The starting design was an antibody Fv against an AraC effector-binding domain-containing protein from Micrococcales. How it sat on the target was uncertain, so no contacts could be assigned to it. All structures and changes in binding described here came from computational prediction, and none was measured.

Target: MEIVRGERVAQEIVGLHESVRMEELRDFFPRAMTAAGEALEARGVDPAGPPVALYEGMSEGTFEVTAGFPVPTGAAPSDDVVVAMLPGGATVEVIHEGSYDGLSDTYEELTAWFEENGMTPPTVMWEEYLVGPESGADPSHWQTRIVYPVG

Starting design: VH: EVQLVESGGGLVQPGRSLRLSCTASGFKFKHFWMSWVRQAPGKGLEWVAEILSEQLGNHTEYAESVKGRFTISRDDSKSIVYLQMNSLRTEDTALYYCTRDIHGSLSGIMFGISGSDVWGKGTTVTVSS VL: DIQMTQSPSSVSASVGDRVTITCRASQSIGKNLNWYQQKPGKAPKLLIYAASLLQSGVPSRFSGSGSGTDFTLTISSLQPEDFASYFCQQDLKPPATFGGGTKVEME

HC and LC mark the binder's heavy and light chains, each numbered sequentially rather than by an antibody scheme. Each step made one substitution in the reference, the best design up to that point.

## Step 1: HC position 110

HC M110->Y, in CDR-H3, was predicted to weaken binding. A flexible thioether gave way to a rigid, bulkier phenol, but neither design could be placed reliably on the target, so contacts offered no explanation. Methionine stayed.

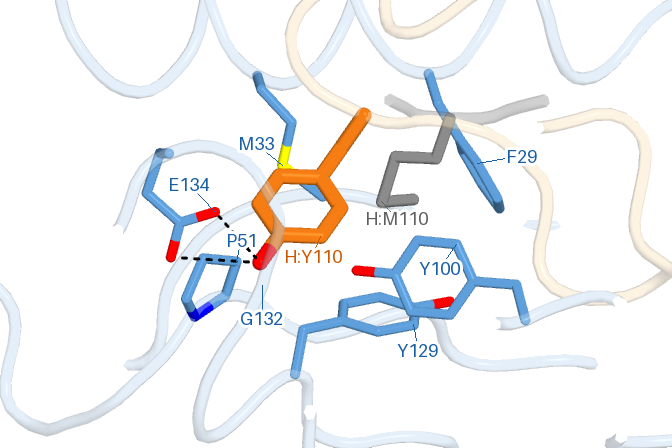
HC M110->Y, with the old side chain in gray, the new one in orange, and target residues including F29, M33, Y100 and Y129 in blue. Only one of the repeated predictions is pictured each time, with dashes for its possible hydrogen bonds; the text goes by what most predictions agree on, which may be fewer bonds.

## Step 2: HC position 105

HC S105->A was predicted to be damaging. It removed a hydroxyl from CDR-H3, though with the binding orientation still unsettled, no particular hydrogen bond could be blamed. Serine was kept.

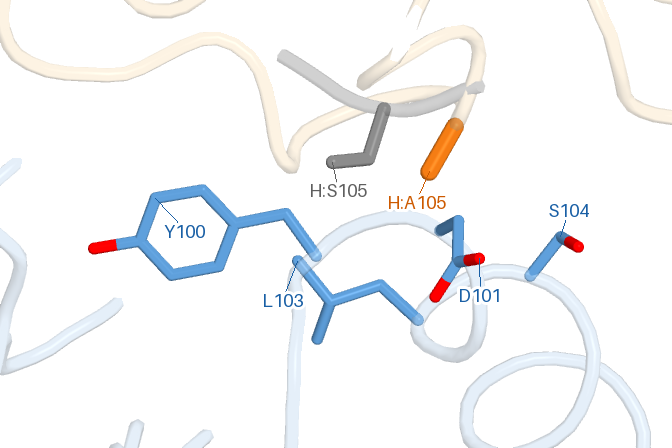
HC S105->A with target Y100, D101, L103 and S104.

## Step 3: HC position 111

Trimming a CDR-H3 side chain with HC F111->A was predicted to impair binding. The loss of hydrophobic surface was a possible cause, but there was no dependable pose to check it against. The starting design remained the reference.

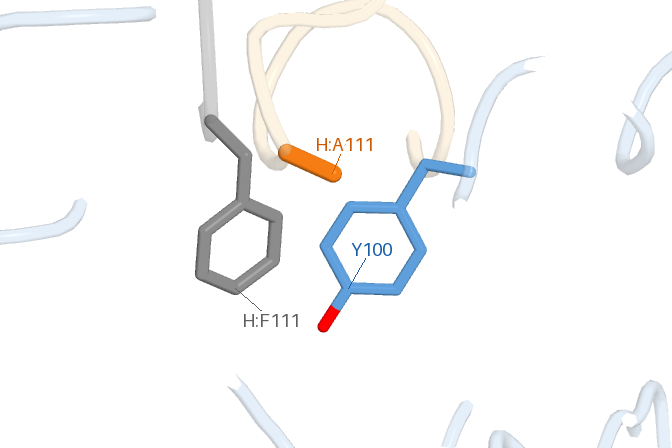
HC F111->A with target Y100, the old binder overlaid on the new pose.

## Step 4: LC position 30

LC G30->Y, in CDR-L1, was predicted to strengthen binding greatly. The Fv now had a well-defined placement, with the tyrosine resting against P30 and R31 on a target helix. Glycine has no side chain, whereas a flat ring can cover proline and the aliphatic part of arginine, which probably helped anchor the light chain. This variant became the reference.

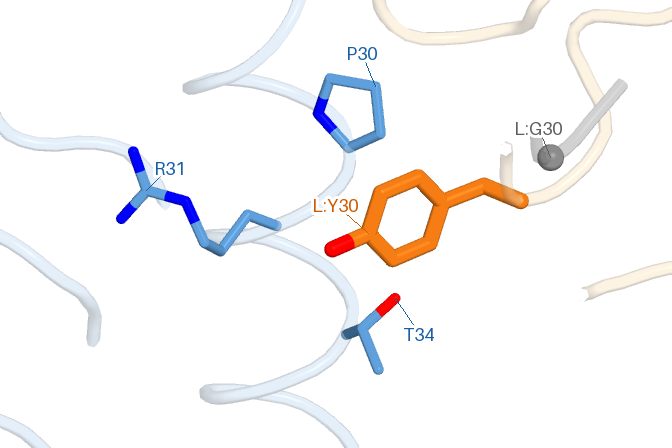
LC G30->Y with target P30, R31 and T34.

## Step 5: LC position 30

A larger ring, LC Y30->W, was predicted to be tolerated, with no clear gain. Tryptophan covered target P30 and R31 as tyrosine had, while framework residue HC E61 lost contact with target E23. The patch seemed to accept either aromatic, and tyrosine was retained.

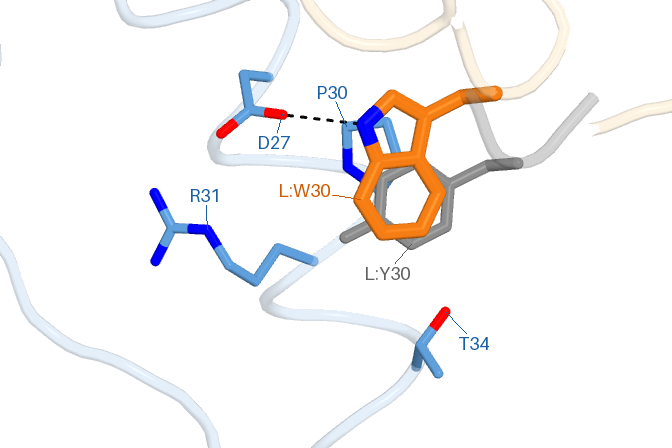
LC Y30->W with target D27, P30, R31 and T34.

## Step 6: HC position 109

HC I109->L, in CDR-H3, was predicted to improve binding by a wide margin. Isoleucine had touched only target R26, whereas leucine also reached L25 and F29. Moving the branch one carbon away from the backbone apparently gave a better fit to this helix. Elsewhere, HC K28 gained contact with target D105, HC W33 with target R26, and LC L53 with target P133. Leucine was carried forward.

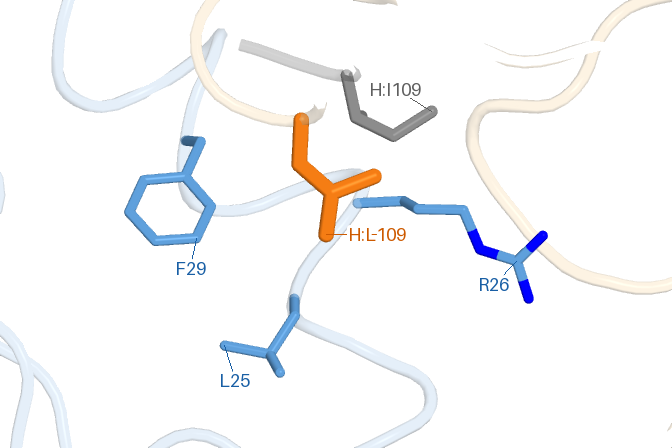
HC I109->L with target L25, R26 and F29.

## Step 7: LC position 53

In CDR-L2, LC L53->K was predicted to be severely damaging. Leucine had lain against target P133, but lysine only grazed P133 and E134, forming no salt bridge. HC K28 lost its packing against target D105, and HC H31 lost its hydrogen bond and packing with target E108. New CDR-H3 contacts with target Y100, Y129 and P133 did not compensate. A nonpolar partner likely suited the proline better, and leucine stayed.

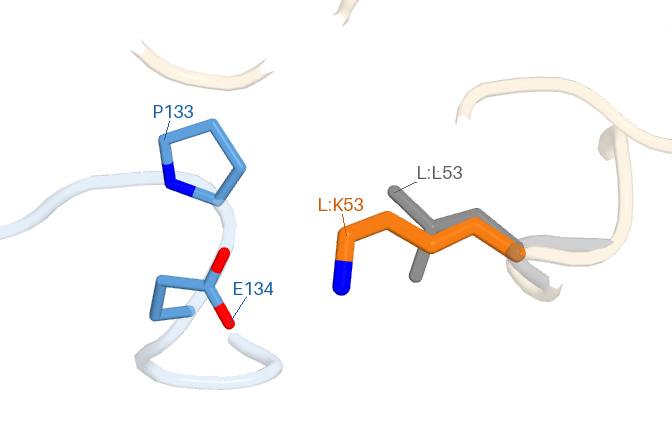
LC L53->K with target P133 and E134, the old binder overlaid on the new pose.

## Step 8: LC position 94

LC P94->Y, in CDR-L3, was predicted to be advantageous. Proline had simply rested on target R26; tyrosine hydrogen-bonded to it and leaned against target E23. R26 also gained a salt bridge from HC D101 and a hydrogen bond from HC S114. Farther off, HC L106 met target Y55, while HC G104 lost a backbone hydrogen bond to target S104. The fuller polar network around the arginine plausibly explained the gain, and tyrosine joined the reference.

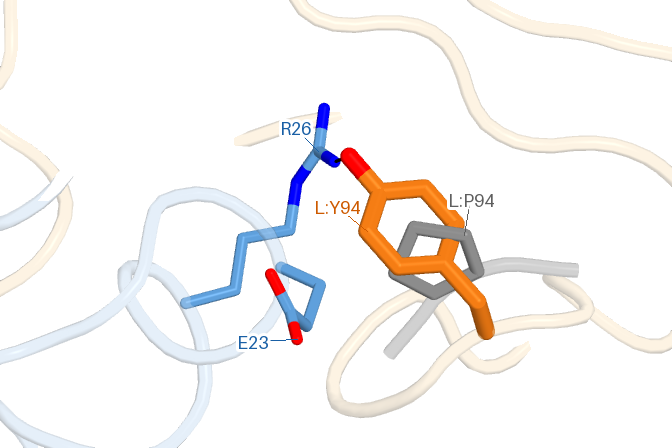
LC P94->Y with target E23 and R26.

## Step 9: HC position 109

Binding was predicted to weaken with HC L109->Y. Tyrosine kept contact with target R26 and added a hydrogen bond to it, but gave up target L25 and F29. Other contacts shifted both ways: hydrogen bonds formed to target D105 and Y129, while the salt bridge from HC K28 to target E108 disappeared. Since isoleucine had also missed L25 and F29, leucine's shape seemed to matter, and it was retained.

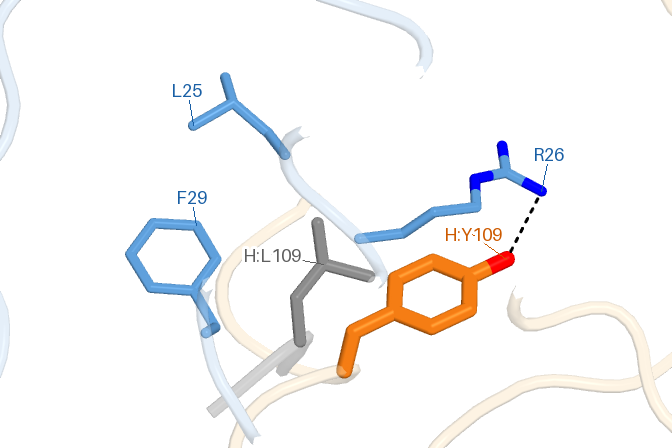
HC L109->Y with target L25, R26 and F29.

## Step 10: HC position 50

HC E50->N, in CDR-H2, was predicted to impair binding. Glutamate had formed a salt bridge with target R26, whereas the shorter, neutral asparagine found no lasting partner. Among other shifts, HC W33 came away from R26 and LC Y94 settled against it. Losing a countercharge for the arginine was the likeliest cause. Glutamate stayed.

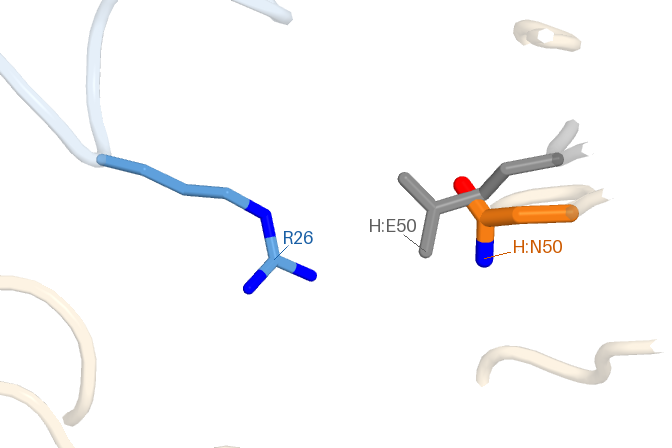
HC E50->N with target R26.

## Step 11: HC position 107

HC S107->G, in CDR-H3, was predicted to leave binding about the same. Serine had contacted target Y100 and hydrogen-bonded to target E127, while glycine only brushed that area. Hydrogen bonds from HC S114 and LC Y94 to target R26 also went. The contacts did not explain why these losses cost so little. The reference was unchanged.

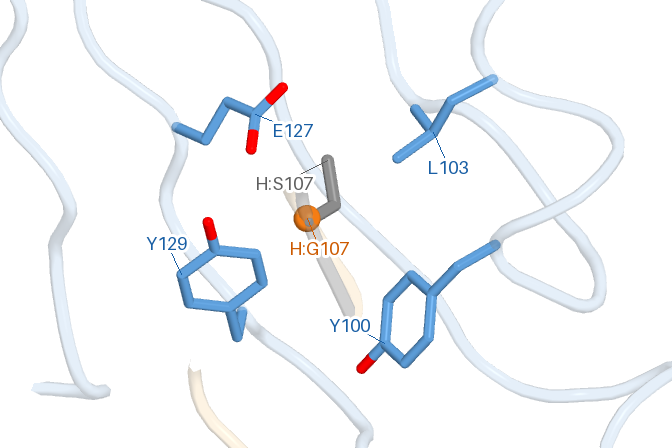
HC S107->G with target Y100, L103, E127 and Y129.

## Step 12: HC position 111

Adding a hydroxyl through HC F111->Y was predicted to be tolerated, without benefit. The ring still sat against target Y100, Y129 and P133, and now touched and hydrogen-bonded to target E134, while HC M110 lost target A67. The new bond may only have repaid the cost of stripping water from the polar groups. Phenylalanine was kept.

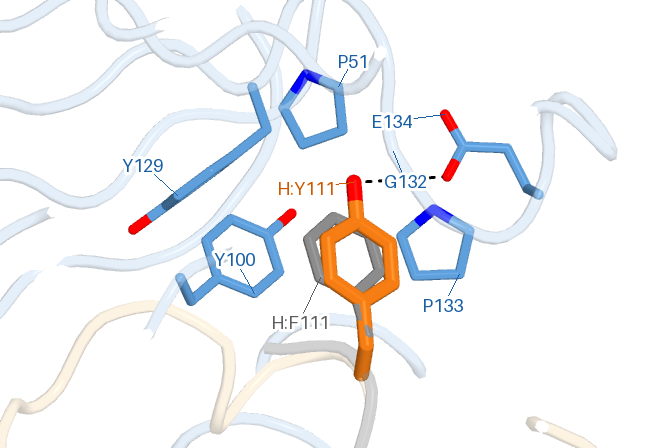
HC F111->Y with target residues including Y100, Y129, P133 and E134.

## Step 13: LC position 32

In CDR-L1, LC N32->T was predicted to be neutral. Asparagine had skimmed target R26 and P30, and threonine skimmed only P30, suggesting that neither contributed much. Target R26 gained a salt bridge from LC D91 but lost its hydrogen bond from HC S114. The substitution was not carried forward.

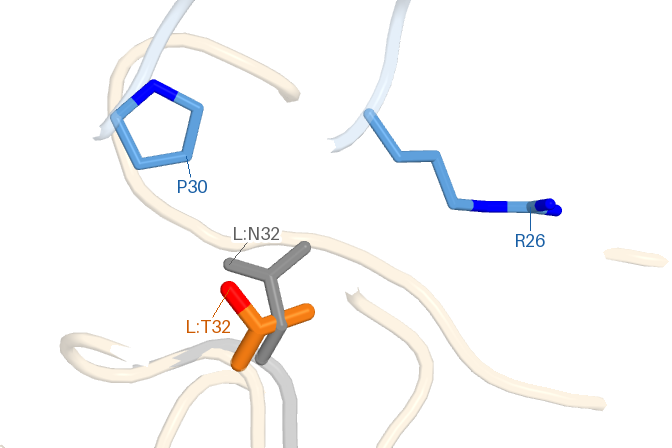
LC N32->T with target R26 and P30.

## Step 14: HC position 114

HC S114->A, in CDR-H3, was predicted to make little difference to binding. Serine's hydrogen bond to target R26 gave way to a glancing contact, and the bond from LC Y94 to R26 also went. The arginine's remaining salt bridges may have been sufficient. Serine remained.

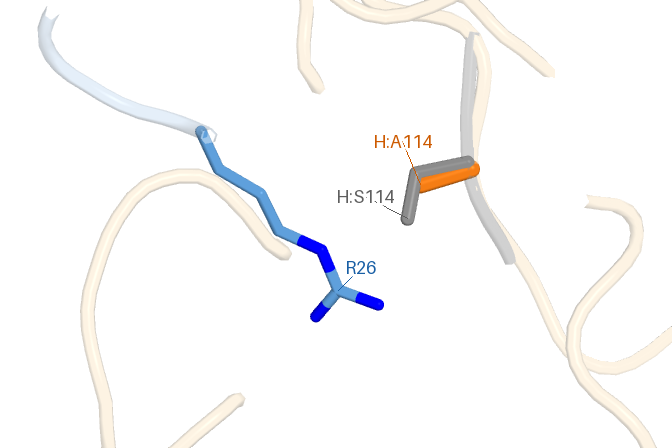
HC S114->A with target R26.

## The final reference

The top-ranked variant was that of step 8, combining LC G30->Y, HC I109->L and LC P94->Y. Together these were predicted to strengthen binding greatly over the start.

Final design: VH: EVQLVESGGGLVQPGRSLRLSCTASGFKFKHFWMSWVRQAPGKGLEWVAEILSEQLGNHTEYAESVKGRFTISRDDSKSIVYLQMNSLRTEDTALYYCTRDIHGSLSGLMFGISGSDVWGKGTTVTVSS VL: DIQMTQSPSSVSASVGDRVTITCRASQSIYKNLNWYQQKPGKAPKLLIYAASLLQSGVPSRFSGSGSGTDFTLTISSLQPEDFASYFCQQDLKYPATFGGGTKVEME

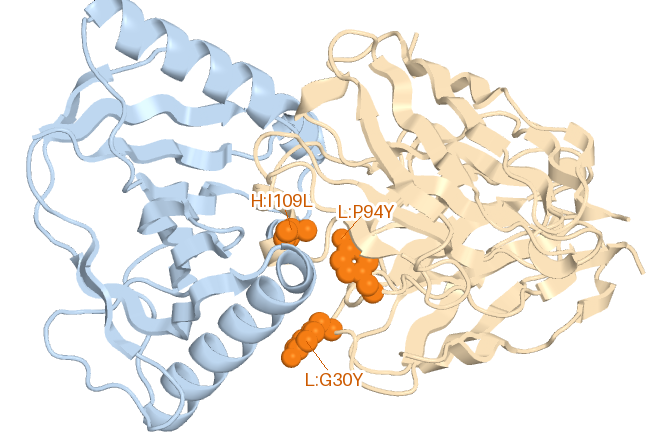
The whole final complex, with the target in pale blue, the binder in pale orange, and side chains that differ from the start as orange spheres.

The predictions favored a binder that surrounded target R26, with acids at HC 50 and HC 101, tryptophan at HC 33 and tyrosine at LC 94. Nearby, they favored leucine at HC 109 to reach target L25 and F29, and an aromatic ring at LC 30 over target P30 and R31. Around target Y100, Y129 and P133, phenylalanine or tyrosine served at HC 111, with leucine at LC 53 also covering the proline. HC L106 and HC M110 supplied further hydrophobic packing in the final model, although neither was varied in that setting.

The changes to avoid, by these predictions, were lysine at LC 53, glycine at LC 30, isoleucine or tyrosine at HC 109, and asparagine in place of the acid at HC 50. Tyrosine at HC 110 and alanine at HC 105 or HC 111 were also disfavored, though tried only in the starting design. Hydroxyls at HC 107, HC 111 and HC 114 appeared optional, so the predictions favored well-fitted nonpolar contacts and charge pairing with target R26 over simply adding hydrogen bonds.